The site on the Ribonuclease P protein component from Psychroflexus posed a problem of mixed chemistry. Its nonpolar side chains lay among lysines and arginines, so a binder had to cover hydrophobic surface while accommodating the positive charges around it.

The target sequence was: MSTQGFPKSEHLKSKKAIDELFLKKHSVKGYPIRLMFHQNEEESHKVGFVVPKRLIRLAVSRNKIKRQLREAYRLQKHHIEKLPPQNMMFVLIGKKPLSFQEIEACVLKCLTKLKVKADEKENHIK

The starting design, a 67-residue minibinder, was: DKEEENMRWRGNLAIFTRNFLRIVEEDEYEDGPISEPVPASEIIALAYSIAQELLEQVRAADAEAAQ

Structure prediction before any mutation:
Amino acid sequence: MSTQGFPKSEHLKSKKAIDELFLKKHSVKGYPIRLMFHQNEEESHKVGFVVPKRLIRLAVSRNKIKRQLREAYRLQKHHIEKLPPQNMMFVLIGKKPLSFQEIEACVLKCLTKLKVKADEKENHIK
Amino acid sequence: DKEEENMRWRGNLAIFTRNFLRIVEEDEYEDGPISEPVPASEIIALAYSIAQELLEQVRAADAEAAQ
């Protein structure tokens, strides 16, 4: 599957994968975005995006934010390319309005923190 | 069975809601303070909204796979 598209191998929509996210898993925050994650045993990262109706009432606005999150992830997923495959869910958790550049920064913050936690590199080795 | 599957998803919804509440409360210390605490009722409502969206996504995926 291509890293440019949103292939089924990258969809976080399997029943099993969603059940695992309903369990207590790791998360990191780049407010107002939260990234929930859990290492999977598959061949690729799986990612989903949630913009809750409670925070963003207009469907057009929710779809725009989902597109922006997806695009920000696609542009920056190379940062976690070398990690073991992860199930991931980007979730909007606050009402703070964001430009695309701000969404990009929030996604980068989440991915950087994910990389640190998944690698455990500096916290345990040193 | 559709009804049995719905009951399982509602159970997962409740579990997710509780876990999400805990994660949000704990994470506020980890990343530094959010300027004001959010009441638990707002976090719970948010968790239900997120879980509802996830359920809709899974049902759409199941419908696609059943073709």

Two binder helices and their connecting loop met the target. All structures and effects on binding described here were computational predictions, and none was measured. Each mutant was built from and compared with the best design so far, called the working design.

E5D, placed in the starting design, left predicted binding about where it was. The glutamate in the first helix had only grazed target K15, and the shorter aspartate made no lasting contact, so there was probably little to lose.

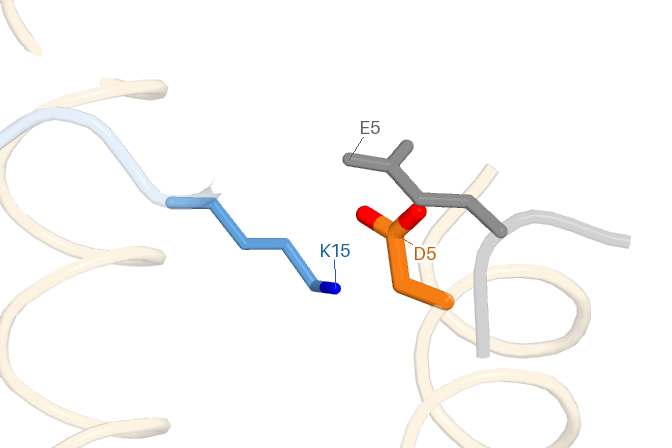
E5D beside target K15, with the old side chain in gray, the new one in orange and the target in blue. Here and below, any dashes link polar atoms that lie close in one sampled model; a bond that most other predictions lack is treated as absent in the text.

The binder was next changed by F16L, and a predicted enhancement of binding followed. Leucine, like phenylalanine, rested against target F22, but the smaller side chain may have let the first helix settle differently, since binder F20 now reached target F22 and R34. Binder N12 traded its hydrogen bond to target D19 for contact with K15, while binder W9 left that lysine and binder R8 no longer lay near its like charge. This mutant became the working design.

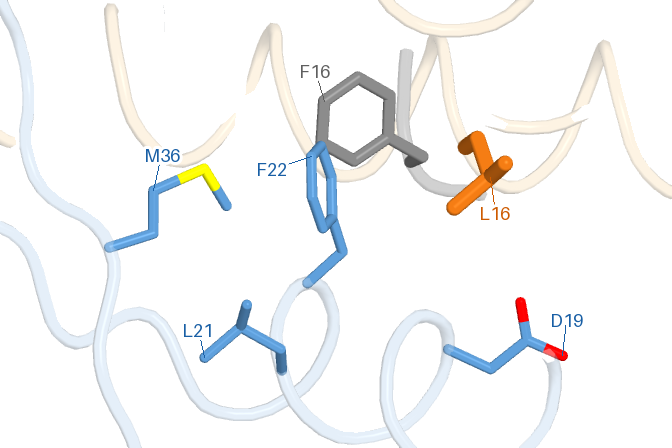
F16L with target D19, L21, F22 and M36.

The replacement D27E was predicted to be roughly neutral for binding and was not kept. Glutamate preserved the first helix's salt bridge to target R34, though not the close packing that aspartate had also made there.

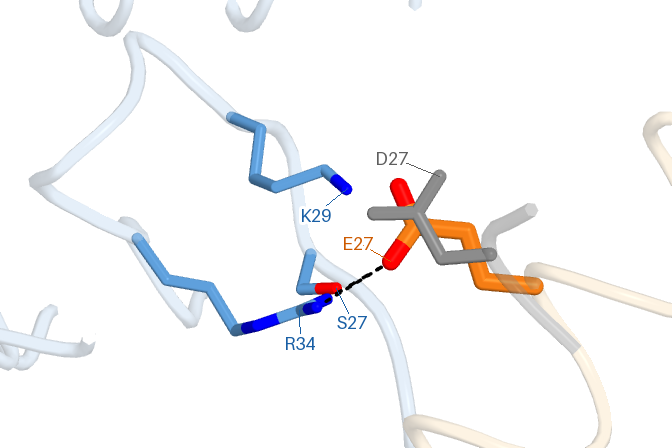
D27E with target S27, K29 and R34.

In the presence of A45L, modelled binding appeared essentially unaffected. Both side chains lay against target R54 from the second helix, and the larger leucine found no additional partner. Alanine was retained.

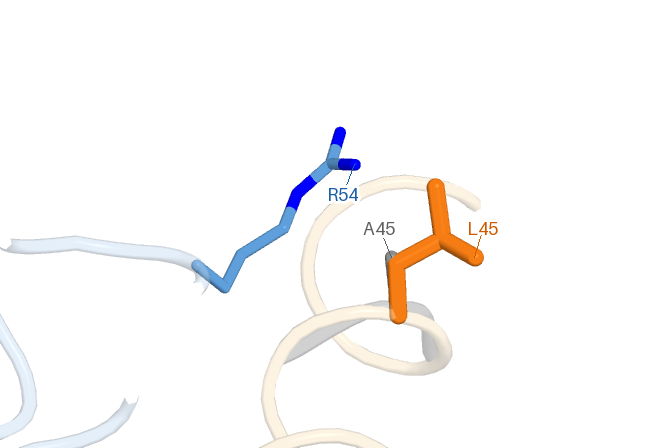
A45L beside target R54.

Against the target, the L46W/L54W mutant was predicted to perform far worse than the working design. Both leucines had joined the second helix to hydrophobic target surface, L46 at P52, L55 and I93, and L54 at I18, F22, V50 and M89. The mutant could not be placed reliably. Crowding by tryptophan was plausible, but neither replacement could be blamed individually.

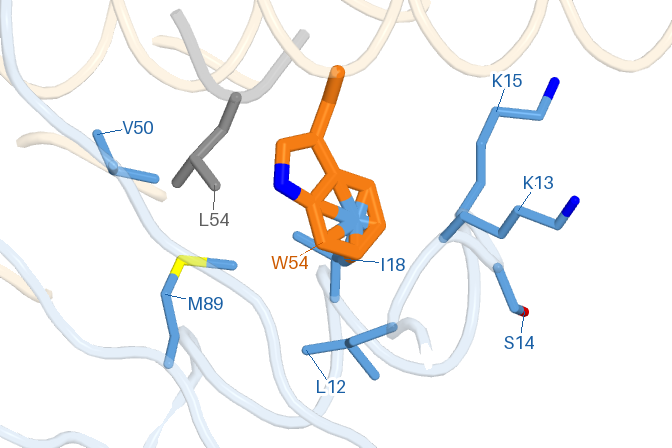
L54W with target L12, K13, S14, K15, I18, V50 and M89.

For E28S, the prediction was nearly unaltered binding. Neither residue at this first-helix position held a persistent target contact, and although binder F20 lost touch with target M36, the working design stood.

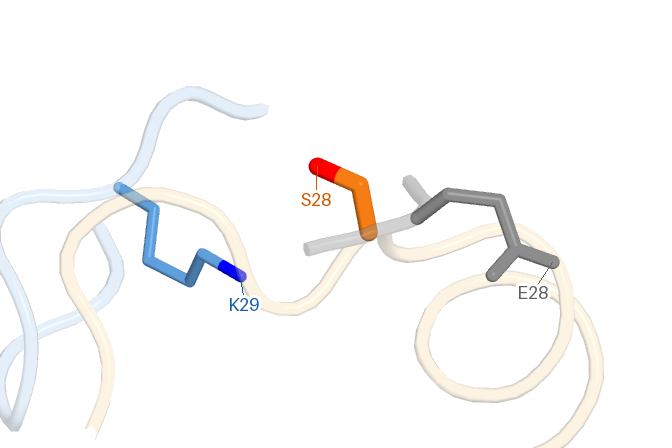
E28S near target K29.

Introducing V58W shifted predicted binding unfavorably. Tryptophan leaned on target K15 from the second helix just as valine had, while binder F20 lost its contact with target R34. The bulky ring may have disturbed the seating of the helices without gaining a partner of its own.

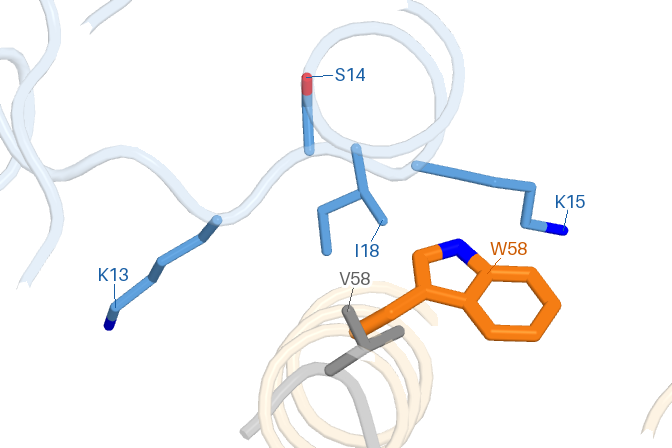
V58W with target K13, S14, K15 and I18.

Changing the binder by L16M/Q57R brought a large predicted impairment, and no dependable binding arrangement emerged. Previously, L16 had touched target F22, and Q57 in the second helix had hydrogen-bonded to the backbone of target F49. Arginine might have fitted that backbone poorly or been repelled by target K66 nearby, but its effect could not be separated from that of methionine.

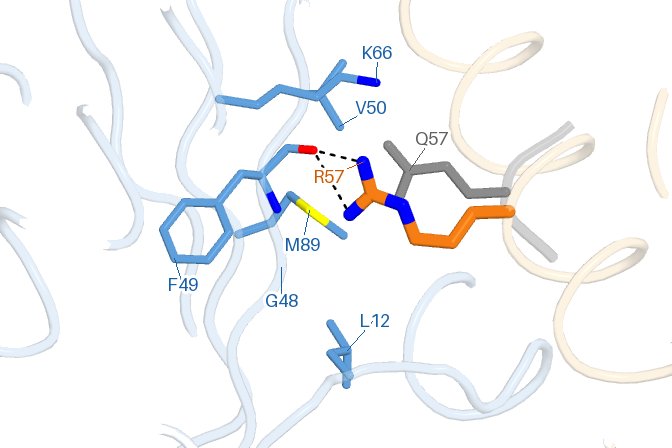
Q57R with target L12, G48, F49, V50, K66 and M89.

L46E was computed to be strongly destabilizing for binding. Leucine had nestled against target P52, L55 and I93, whereas the glutamate mutant had no trustworthy placement. A carboxylate is costly to strip of water, which suggested that this patch needed a nonpolar partner even with target R54 close by.

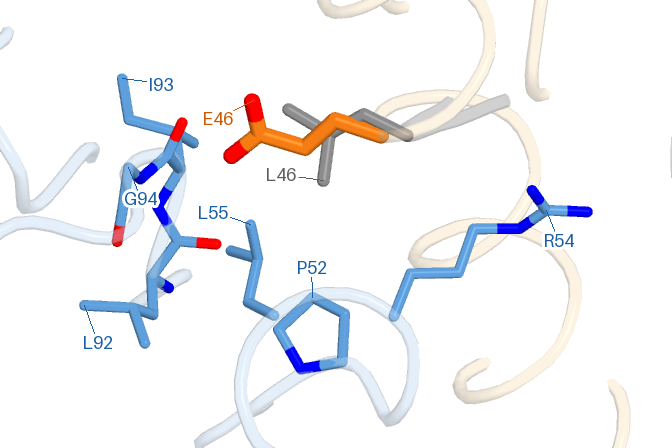
L46E with target P52, R54, L55, L92, I93 and G94.

With D27Q, predicted binding appeared little changed, and aspartate was retained. Glutamine gave up the salt bridge to target R34 but stayed against that residue and hydrogen-bonded to target S27. New salt bridges, from binder E28 to target K29 and binder E30 to target K117, may have compensated. Together with D27E, this suggested tolerance for several polar side chains.

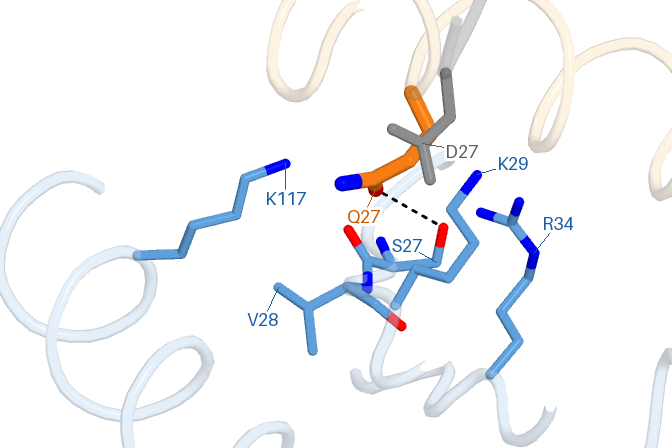
D27Q with target S27, V28, K29, R34 and K117.

The R10Y mutant was predicted to perform far better than the working design, and it took that design's place. Neither arginine nor tyrosine at this first-helix position made sustained contact with the target, but the binder shifted. Its N6 now hydrogen-bonded to target K15, and its W9 lay against K15 and I18. Contacts from binder N12, N19 and F20 to target K15, F22 and R34, respectively, were lost. The benefit therefore seemed indirect, perhaps arising from the removal of a positive charge near a basic target or from altered packing within the binder.

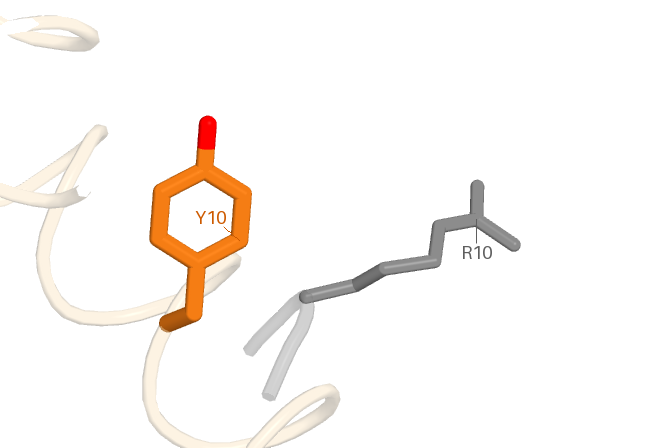
R10Y, with the old binder superimposed on the new pose and no target residue near enough to be drawn.

The prediction for E30R was greatly impaired binding. This position, late in the first helix, had no stable target partner before or after, yet the binder moved again. Its N6 and W9 lost their hold on target K15 and I18, while its N12, N19 and I23 picked up target K15, F22 and M36, respectively. Reversing the charge may have been unfavorable near so many basic residues, although no direct contact showed this.

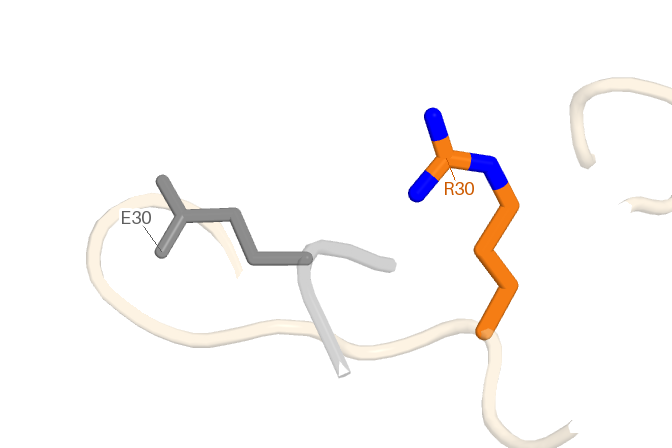
E30R, with the old binder laid over the new pose and no target residue within drawing range.

F20Y/L46Q, placed in the working design, moved predicted binding in an unfavorable direction. Binder F20 had spanned target F22, K25, S27 and M36; tyrosine kept F22 and M36 and hydrogen-bonded to R34. Binder L46 had touched target P52, R54 and L55, of which glutamine kept only L55. The binder also shifted, giving up the N6 and W9 contacts. A polar residue at position 46 may again have been costly, but the two replacements were not tested separately.

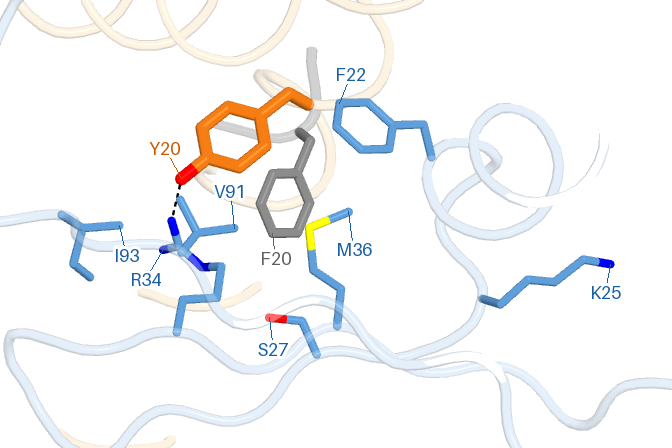
F20Y with target F22, K25, S27, R34, M36, V91 and I93.

When the first helix was changed by T17V/F20E, the predicted consequence was weaker binding. Valine preserved threonine's contact with target F22. Glutamate still touched target F22 and M36, hydrogen-bonded to S27 and formed a salt bridge with R34, but no longer met K25. Meanwhile, binder D27 lost its salt bridge to target K29 and its packing against K29 and R34. The new polar bonds may not have repaid these losses and that of the aromatic ring, though valine's share remained unknown.

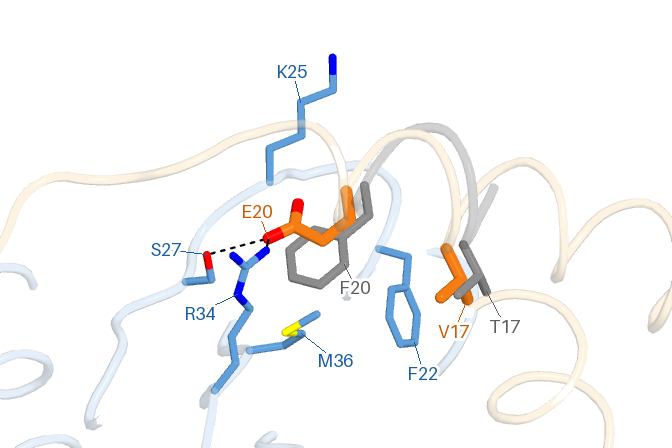
T17V/F20E with target F22, K25, S27, R34 and M36.

E25L was computed to destabilize binding severely. Neither side chain at this first-helix position engaged the target consistently, and the binder shifted. The N6 and W9 contacts disappeared, binder N19 and I23 met target F22, and binder R22 came close to the like charge of target K25. The local contacts did not explain why the binder moved.

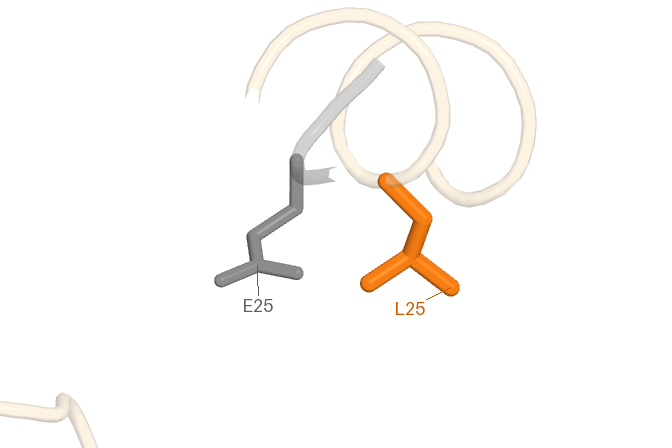
E25L, with the old binder overlaid on the new pose and no target residue close enough to show.

In the presence of E25L/P33S, predicted binding appeared greatly enhanced, and both replacements were kept. Neither original residue had maintained a target contact, but L25 now reached target I93 and S33, in the loop, rested against target Y31. The N6 and W9 contacts survived, although binder D27 lost its packing against target K29 and R34. Since E25L alone had fared badly, P33S made the difference in this background, perhaps by loosening the loop so that leucine could reach hydrophobic surface. Whether serine would have helped alone was not tested.

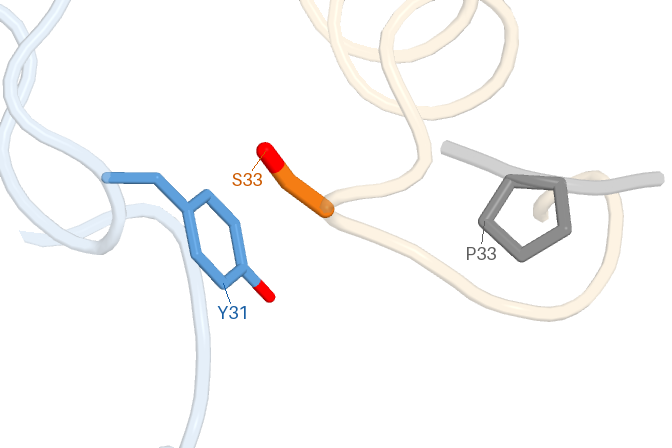
P33S beside target Y31, with the old binder superimposed on the new pose.

This mutant was the best design overall. It carried R10Y/F16L/E25L/P33S, had a confidently modelled interface and was predicted to bind far better than the starting design.

Its sequence was: DKEEENMRWYGNLAILTRNFLRIVLEDEYEDGSISEPVPASEIIALAYSIAQELLEQVRAADAEAAQ

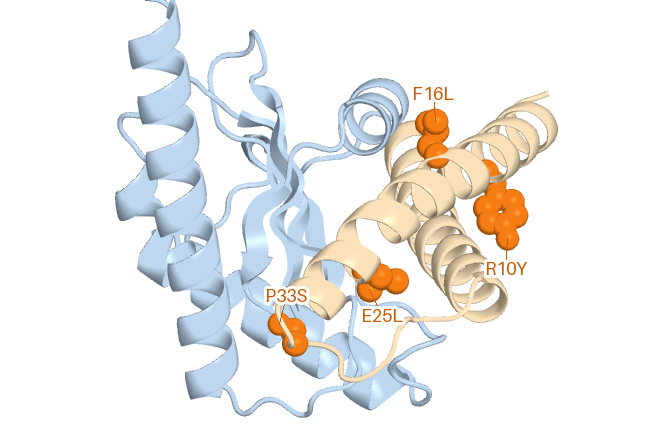
The whole final complex, with the target in pale blue, the binder in pale orange and the side chains that differ from the start as orange spheres.

Taken together, the predictions favored a hydrophobic center with a polar, largely acidic rim. In the second helix, binder L46, I50 and L54 covered target I18, F22, V50, P52, L55, M89 and V91, while binder S49 and Q57 hydrogen-bonded to the target backbone. In the first, binder L13, T17 and F20 surrounded target F22, leucine was preferred to phenylalanine at position 16, and N6 and W9 held the region of target K15 and I18. Binder D27, E28, D31, E42, E53 and E64 paired with target K8, K29, R34, R54 and K66, although the charges at 27 and 28 had been individually dispensable in an earlier design. Many of these positions were never varied, so their roles rested on modelled contacts alone.

The predictions also favored tyrosine over arginine at binder position 10, and leucine at 25 when accompanied by serine at 33. They argued against glutamate at 46, tryptophan at 58 and arginine at 30. Less certainly, because the replacements came in pairs, they discouraged polar groups at 20, glutamine at 46, tryptophan at 46 or 54, and L16M combined with Q57R.